# An antibody Fv against a single-stranded DNA-binding protein

The target was the single-stranded DNA-binding protein of Amedibacterium intestinale.

Target sequence: MNLSVFVGNVKEKPELMETPNGKFYAKVVISVERAFQNSEGITERDDIEFIFWNGLAKPFVDGVEKGSIVSVKARVQSRKYKNTKKETKLDYEFIVEKYSILVDKK

Starting Fv, with the heavy chain (HC) and light chain (LC) each numbered sequentially: VH: EVKLVESGGGLVQPGGSLSLSCAASGFDISYFGMTWVRQPPGKALEWLALIRNEFRGETTEYSASVKGRFTISRDNSQSILYLQMNALRAEDSATYYCTRVVNPLKLFLYWGQGTTLTVSS VL: DIQMTQSPASLSVSVGETVTITCRATKNIDDDLAWYQQKQGRSPQLLVYAADKLIDGVPSRFSGSGSGTQFSLRINSLQSEDFGNYYCQHNKNPPFTFGGGTKLEIK

Co-folded model of the target and the binder:
Amino acid sequence: MNLSVFVGNVKEKPELMETPNGKFYAKVVISVERAFQNSEGITERDDIEFIFWNGLAKPFVDGVEKGSIVSVKARVQSRKYKNTKKETKLDYEFIVEKYSILVDKK
Amino acid sequence: EVKLVESGGGLVQPGGSLSLSCAASGFDISYFGMTWVRQPPGKALEWLALIRNEFRGETTEYSASVKGRFTISRDNSQSILYLQMNALRAEDSATYYCTRVVNPLKLFLYWGQGTTLTVSS
Amino acid sequence: DIQMTQSPASLSVSVGETVTITCRATKNIDDDLAWYQQKQGRSPQLLVYAADKLIDGVPSRFSGSGSGTQFSLRINSLQSEDFGNYYCQHNKNPPFTFGGGTKLEIK
């Protein structure tokens, strides 16, 4: 079972992108509020990057602005890469499977 | 299917002007940067000009060889890219290609078939 | 501006041989380098991006390498359809200059 669900604000208007093989995608940072306050009484936010592929990418990019409130259902996928020292590192990607635009900030 | 078709080439005298067009189909031109590249007969490819996508404000860039003489522009609603060429010289004789810029890597993945300009007296 | 120096300018070789084309940038371009093939009478076609990554459908006998300012395209076991012109291009920032090209001819 690999499932994550988030509600938050689109941090910046996303740009539609394309792979060298012609597949559309968008990388979108969604700002998600933590359920608790820090030692100074401030509720912090987490900036989480999501990837919208193919048929999800263009409608999402067209439908949101900075500050739009969205929900995303995503799967987590591992990714291995090499840093500038050629050391293999592990990272994670959130691949969007479904989304809803709850409030569009225009 | 992405398709790019250049037109407007021909024979022009030195000092003359000509406008090239590139008709784009199979995609929404407003999401992409577009560029012009030329190739004189038997010679190398030369990048000429860029117009960025709407997200990036449709800003333009030019090679030093054409800056001030050539103007890149487009009509997103008609899906047409333009190159206005003024003060033409013999060294501007070439085949002119339009191509679509693939972000974020800025690759020239799709090319038209080209249109030929000859500048001679 | 970043200039690209490509060598050799031409090669005359036989089918089955291995060739290497080189490209030098005047400034560091990391891995922002592409290779194009152009057959006579045709538009250029992208073969390699990010210095060493093949576009889908490009035969595995093609390989790119390099970073920074020095780059190579290698064609192993040359086939008859590989003859034509080859260009490197940086895609770091405008102007997106091309190398001078390499004409690959059948011997």
């Amino acid at each position: 079972m690999n499932l994550s669900v988030f509600v938050g604000n689109v941090k910046e208007k996303p740009e539609l992108m394309e792979t060298p093989n012609g597949k559309f995608y968008a990388k979108v940072v969604i700002s998600v509020e933590r359920a608790f306050q820090n030692s100074e009484g401030i509720t912090e936010r987490d900036d989480i990057e999501f990837i919208f592929w193919n048929g999800l990418a263009k409608p999402f990019v067209d439908g949101v602005e900075k500050g739009s409130i969205v929900s995303v259902k995503a799967r987590v996928q591992s990714r291995k890469y090499k840093n500038t020292k050629k050391e293999t590192k592990l990272d994670y990607e959130f691949i969007v499977e479904k989304y809803s635009i709850l409030v569009d900030k225009k | 299917e992405v398709k790019l078709v250049e037109s407007g080439g021909g024979l022009v005298q030195p000092g003359g002007s000509l406008s090239l067009s590139c008709a784009a189909s199979g995609f929404d031109i407003s999401y992409f940067g577009m560029t012009w590249v030329r190739q004189p007969p038997g010679k190398a490819l030369e990048w000429l000009a860029l117009i960025r996508n709407e997200f990036r404000g449709e800003t333009t860039e030019y090679s030093a060889s054409v800056k001030g003489r050539f103007t890149i522009s487009r009509d997103n609603s008609q899906s047409i890219l333009y190159l206005q060429m003024n003060a033409l010289r013999a060294e501007d004789s070439a085949t002119y290609y339009c191509t679509r810029v693939v972000n974020p890597l800025k690759l020239f993945l799709y090319w038209g078939q080209g249109t030929t300009l000859t500048v001679s007296s | 501006d970043i200039q690209m120096t490509q060598s050799p300018a031409s090669l005359s070789v036989s089918v089955g041989e291995t060739v290497t084309i080189t490209c030098r940038a005047t400034k560091n371009i990391d891995d922002d380098l592409a290779w194009y093939q152009q057959k006579q009478g045709r538009s250029p076609q992208l073969l390699v991006y990010a210095a060493d990554k093949l576009i889908d459908g490009v035969p595995s006998r093609f390989s790119g390498s390099g970073s920074g300012t020095q780059f190579s395209l290698r064609i192993n076991s040359l086939q008859s359809e590989d003859f034509g012109n080859y260009y490197c291009q940086h895609n770091k920032n405008p102007p997106f200059t091309f190398g001078g090209g390499t004409k690959l001819e059948i011997k």

All structures and changes in binding described here were predicted by computer, and none was measured.

## HC CDR-H1 and the target helix

The starting Fv served as the initial working design, and the first mutant carried HC Y31N. This CDR-H1 tyrosine lay against target L16 and K58 and hydrogen-bonded to target D62, the latter two in a helix. The mutant ranked worse and was set aside. Asparagine kept only the L16 contact, probably because it was too short to span the site as tyrosine had. New interactions elsewhere, including a salt bridge from HC D28 to target K58, did not make up the difference.

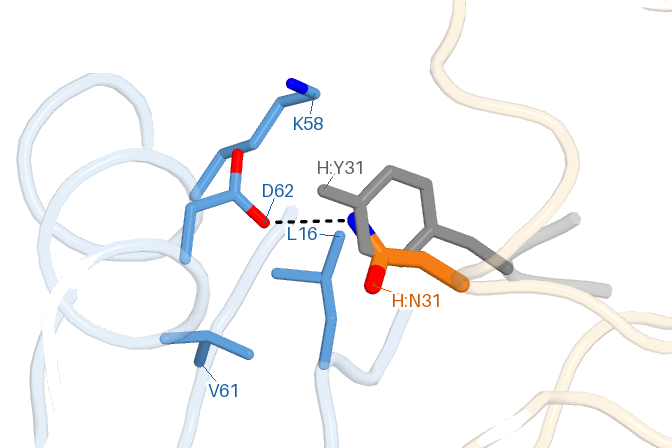
HC Y31N beside target L16, K58, V61 and D62, with the old side chain in gray, the new one in orange and target residues in blue. These views use one predicted model apiece and draw its polar contacts as dashes; the discussion ignores those that don't recur across predictions.

The next mutant combined HC F32L with HC R56T. The phenylalanine in CDR-H1 rested against target F24, while the arginine in CDR-H2 formed a salt bridge with target E15. Predicted binding was far weaker, and the pair was rejected. The Fv could no longer be placed reliably on the target, so no new contacts could be read. Losing an aromatic pairing and a charge pairing together was a plausible cause, though their shares could not be separated.

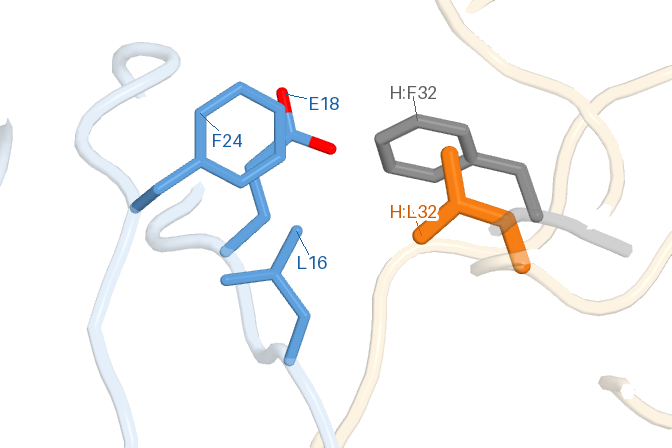
HC F32L with target L16, E18 and F24.

## The LC framework at target P20

LC Y49L changed a framework tyrosine that lay against P20, a proline in a target loop. The mutation was predicted to be harmful, so tyrosine stayed. Leucine still touched P20, but the nearby LC I55 no longer did, and HC N103 gained a hydrogen bond to target E15. The cost may have come from disturbing the fit of neighboring side chains around the proline.

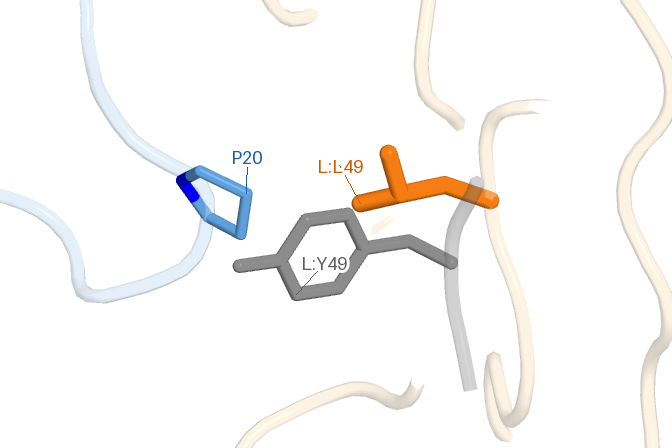
LC Y49L next to target P20.

## The helix contact and HC CDR-H3

HC Y31R was paired with HC L109V. The tyrosine contacted target L16, K58 and D62, and the CDR-H3 leucine contacted target P20. Together the mutations were predicted to be tolerated, with no gain that would change the working design. Arginine reached far enough to form a salt bridge with D62, but it lost L16 and brought its positive charge close to that of K58. The shorter valine only grazed P20. Attraction and repulsion may have roughly canceled, which illustrates why a new salt bridge has to be judged alongside the surrounding charges.

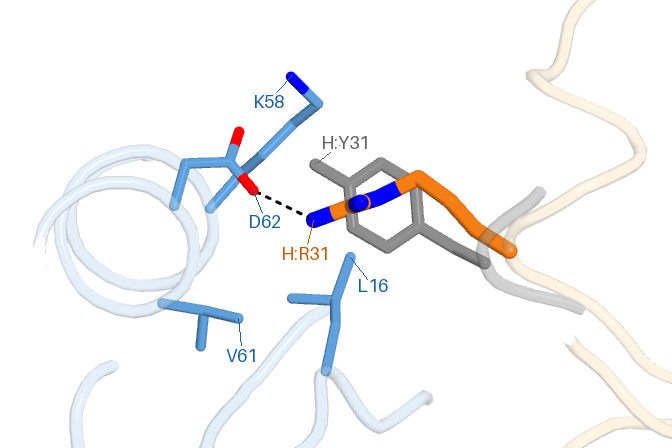
HC Y31R among target L16, K58, V61 and D62.

## HC CDR-H2 and the target K13–E15 loop

Another mutant joined HC F55S to LC I55L. The CDR-H2 phenylalanine covered target K13, P14 and E15, and the CDR-L2 isoleucine sat against target P20. This combination ranked worse and was not kept. Serine made only a glancing contact with E15, whereas the LC leucine still met P20. HC L105 also lost P20, and LC D56 lost its backbone hydrogen bond to target N21. The missing ring surface was a likely cause, although the LC mutation may have contributed.

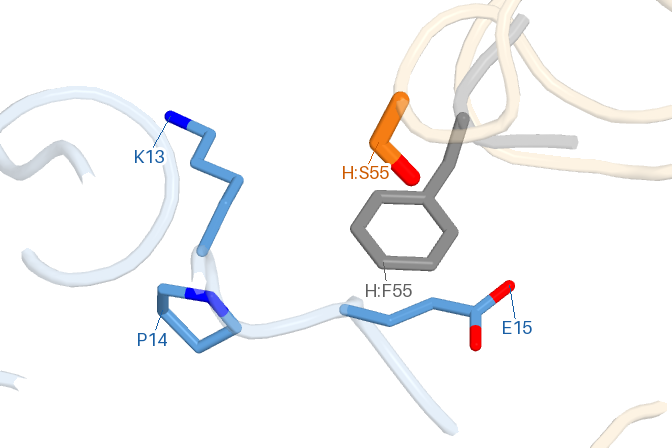
HC F55S at target K13, P14 and E15.

HC F55Y came with HC P104L, altering the ring over target K13–E15 and the CDR-H3 proline that touched target M17. The ranking hardly moved, and neither mutation was adopted. Tyrosine preserved the ring contacts and added a hydrogen bond to the backbone of K13, while leucine kept the M17 contact. HC N103, however, traded its backbone-to-backbone hydrogen bond with target E18 for a bond to the L16 backbone and a contact with M17. Replacing proline may have loosened CDR-H3 enough to offset any benefit from the hydroxyl.

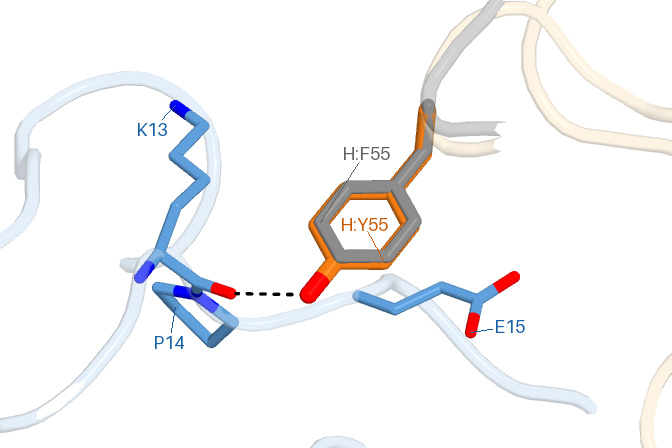
HC F55Y alongside target K13, P14 and E15.

HC N53S and HC F55S were then made together in CDR-H2. The asparagine hydrogen-bonded to target E15, next to the stretch of loop covered by the phenylalanine. The mutant was predicted to bind more weakly and was dropped. Both serines merely brushed E15. Serine can form hydrogen bonds, but here it seemed too short to replace the asparagine and too small to replace the ring.

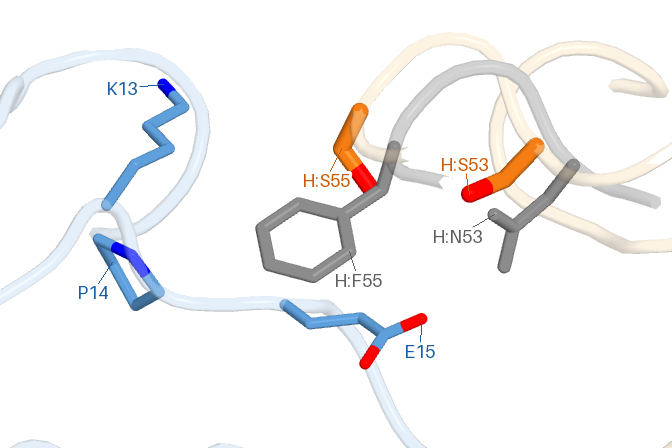
HC F55S and HC N53S near target K13, P14 and E15.

## The tyrosines at HC 31 and LC 49

HC Y31I and LC Y49H replaced, respectively, the tyrosine at target L16, K58 and D62 and the one at target P20. The pair was predicted to be damaging, leaving the working design unchanged. Histidine maintained the P20 contact, but isoleucine scarcely reached L16 and K58 and could not hydrogen-bond to D62. This fitted a need for both length and a polar tip at HC 31, without excluding a cost from the histidine.

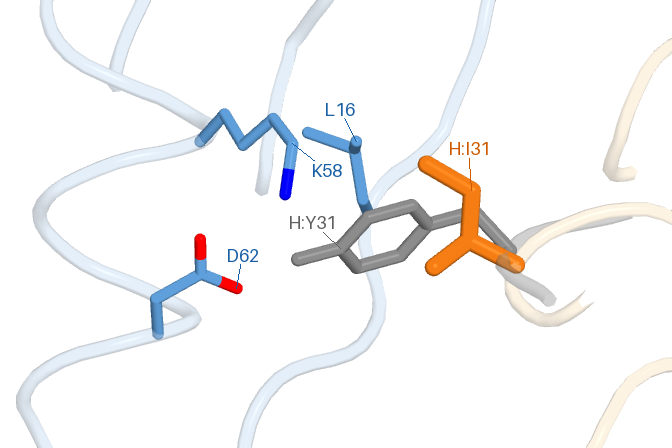
HC Y31I facing target L16, K58 and D62.

## Side-chain size in HC CDR-H2

HC F55L was combined with HC E58G. The phenylalanine lay across target K13–E15, while the glutamate had no persistent contact with the target. These mutations were predicted to be harmless but brought no advantage, so they were left behind. Leucine retained K13 and E15 while losing P14, and the glycine stayed out of contact. Elsewhere, HC N103 and HC Y110 gained hydrogen bonds to target E15 and E18, respectively, and HC L105 left P20. A sizable nonpolar side chain therefore appeared adequate at HC 55, even without a ring.

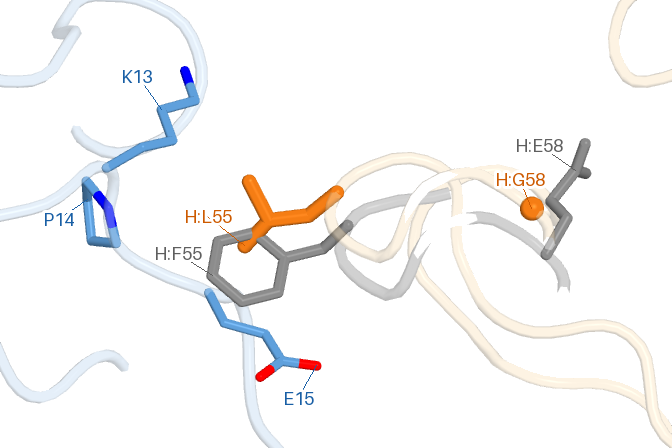
HC F55L and HC E58G, shown with target K13, P14 and E15.

The following mutant carried HC N53S and HC F55P, at the asparagine bonded to target E15 and the ring covering target K13–E15. It ranked below the working design and was discarded. Serine again only skimmed E15, and proline made no lasting target contact. Although largely nonpolar, proline folds back onto its own backbone, so it probably lacked the reach of leucine and may also have strained the loop.

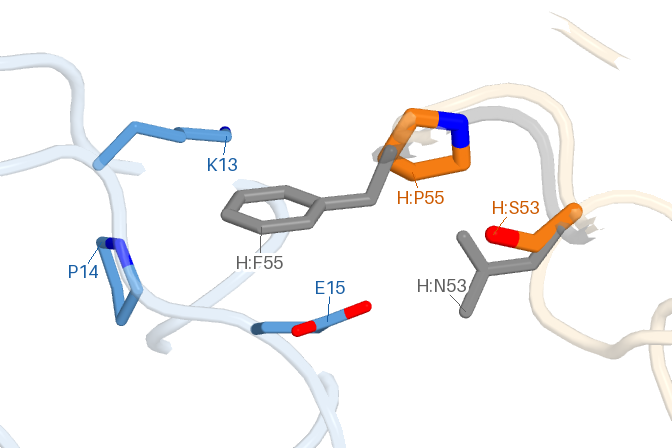
HC F55P and HC N53S opposite target K13, P14 and E15.

## Polar contacts at target E18 and N21

HC R100N and HC Y110R both lay in CDR-H3. The original arginine formed a salt bridge with E18 on a target strand, and the tyrosine lightly touched target E18 and G22. Predicted binding stayed about the same, and the original residues were retained. Asparagine hardly contacted E18, but the new arginine took over the salt bridge, while HC N103 lost its backbone bond to E18. This suggested that the positive partner for E18 could come from either position.

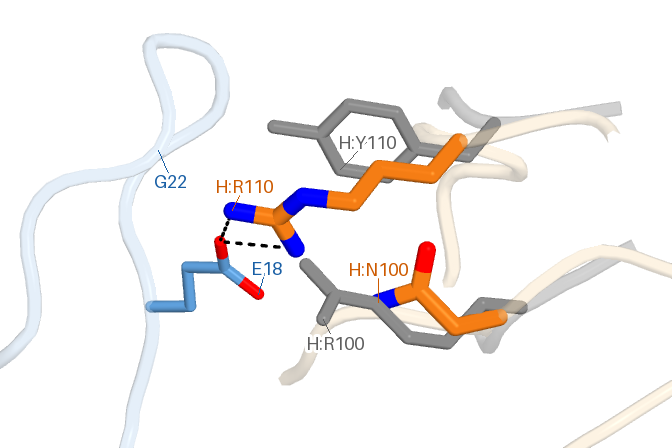
HC Y110R and HC R100N with target E18 and G22.

HC Y110S was tested with LC D56K. The tyrosine had only marginal contact with target E18 and G22, whereas the CDR-L2 aspartate lay against target N21 and hydrogen-bonded to it through both backbone and side chain. The mutant ranked level with the working design and did not replace it. Serine was out of contact, and lysine kept just the backbone bond to N21. A backbone interaction can survive even a charge reversal, which may explain the tolerance.

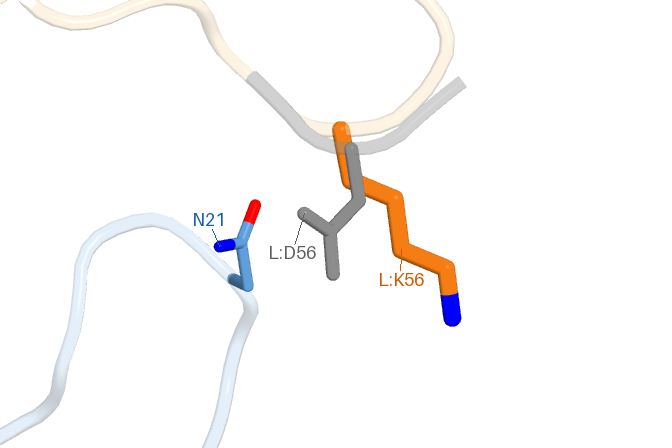
LC D56K beside target N21.

## The residues surrounding target P20

LC I55W substituted tryptophan for the isoleucine that rested against target P20. The mutation was predicted to be severely damaging and was rejected. No dependable arrangement of the complex emerged. Since several side chains from both HC and LC already surrounded P20, the large indole ring probably had too little room.

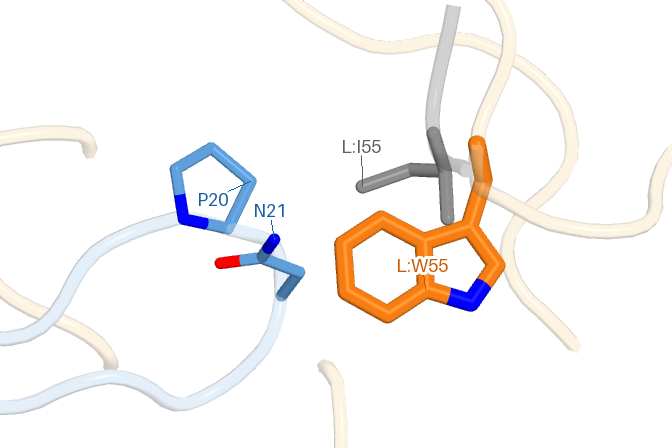
LC I55W near target P20 and N21.

LC Y49T returned to the framework tyrosine beside target P20. This mutation was predicted to be tolerated, though without a gain it was not carried forward. Threonine still contacted P20 and, unlike leucine at this position, left the LC I55 contact intact. An aromatic ring thus seemed dispensable, but the contacts offered only a partial explanation for why threonine fared better than leucine.

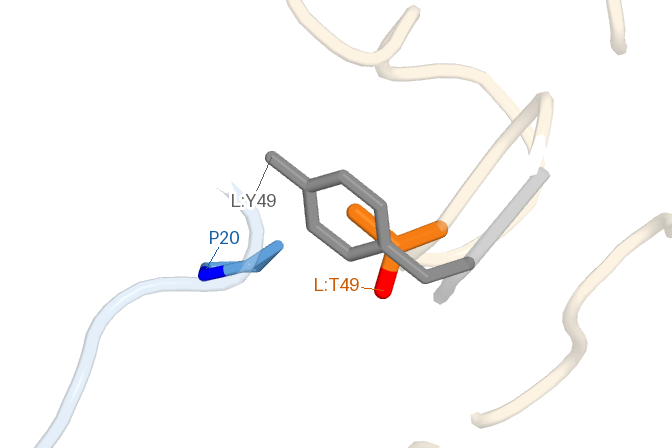
LC Y49T against target P20.

HC L109K changed the CDR-H3 leucine that also touched target P20. The mutant was predicted to bind more tightly and became the working design. Lysine preserved the contact and added a hydrogen bond to the backbone of P20. Its hydrocarbon stem could presumably stand in for leucine, while its amino tip reached a carbonyl oxygen that neither leucine nor valine could bond with.

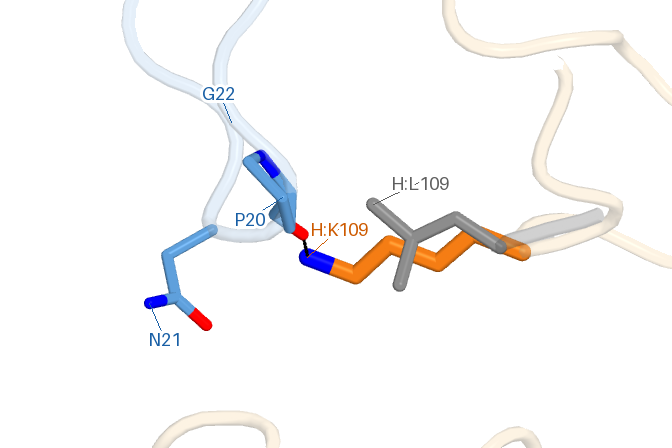
HC L109K with target P20, N21 and G22.

## Positions outside the contact surface

HC I29L in CDR-H1 and LC N93G in CDR-L3 were added to the design containing HC K109. Neither original residue made consistent contact with the target. The pair was predicted to be advantageous, and both mutations entered the working design. The new residues did not contact the target either, so the interface offered no explanation. An indirect effect on loop shape was possible, but neither mutation could be credited individually.

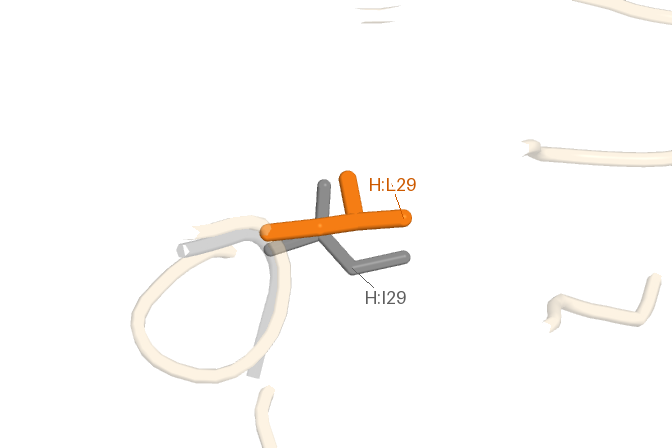
HC I29L, with no target residue close enough to be drawn.

## HC CDR-H3 and LC CDR-L3

HC K109L and LC G93N restored two starting residues while leaving HC L29 in place. The lysine had touched target P20 and bonded to its backbone, and the glycine had been out of contact. The mutant ranked worse, so the lysine and glycine stayed. Leucine only grazed target E18, P20 and G22, and asparagine remained away from the target. The result supported the value of the lysine's hydrogen bond, although the LC change may have shared in the loss.

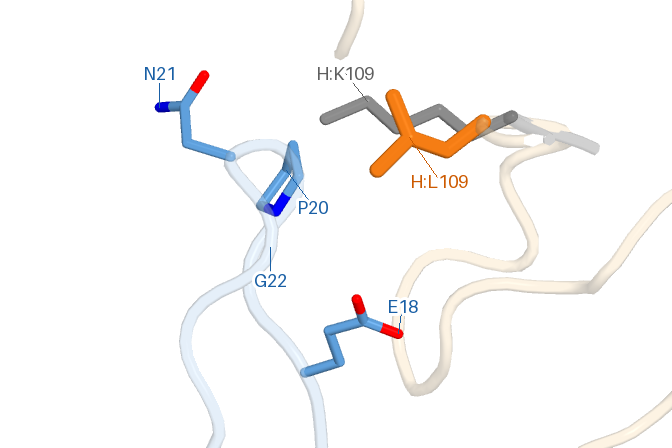
HC K109L amid target E18, P20, N21 and G22.

## What the predictions favor for this target

The best design carried HC I29L, HC L109K and LC N93G. It ranked far better than the starting Fv, and its interface was predicted with confidence.

Final sequence: VH: EVKLVESGGGLVQPGGSLSLSCAASGFDLSYFGMTWVRQPPGKALEWLALIRNEFRGETTEYSASVKGRFTISRDNSQSILYLQMNALRAEDSATYYCTRVVNPLKLFKYWGQGTTLTVSS VL: DIQMTQSPASLSVSVGETVTITCRATKNIDDDLAWYQQKQGRSPQLLVYAADKLIDGVPSRFSGSGSGTQFSLRINSLQSEDFGNYYCQHNKGPPFTFGGGTKLEIK

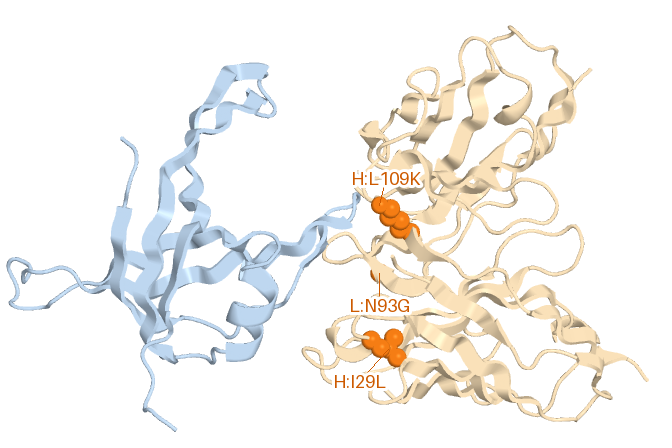
The whole final complex, with the target in pale blue, the Fv in pale orange and side chains that differ from the start as orange spheres.

The predicted interface centered on target K13–N21, supported by target F24, K58 and D62. Around target P20, the predictions favored a close-fitting set of HC L105, HC L107, LC Y49 and LC I55, with lysine at HC 109 supplying both surface contact and a backbone hydrogen bond. Tryptophan at LC 55 and leucine at LC 49 were substitutions to avoid.

The target's glutamates were matched by positive charges and hydrogen-bond donors: HC N53 and R56 for E15, and an arginine at HC 100, or alternatively HC 110, for E18. HC N103 and LC D56 contributed backbone bonds to target E18 and N21, respectively.

At HC 55, the predictions favored a sizable side chain such as phenylalanine, tyrosine or leucine over serine or proline. HC 31 was best served by a long side chain with a polar tip that reached target D62, as tyrosine and arginine did and asparagine and isoleucine did not. Finally, they favored keeping HC F32 against target F24 and HC R56 against target E15, since replacing the two together was predicted to weaken binding greatly.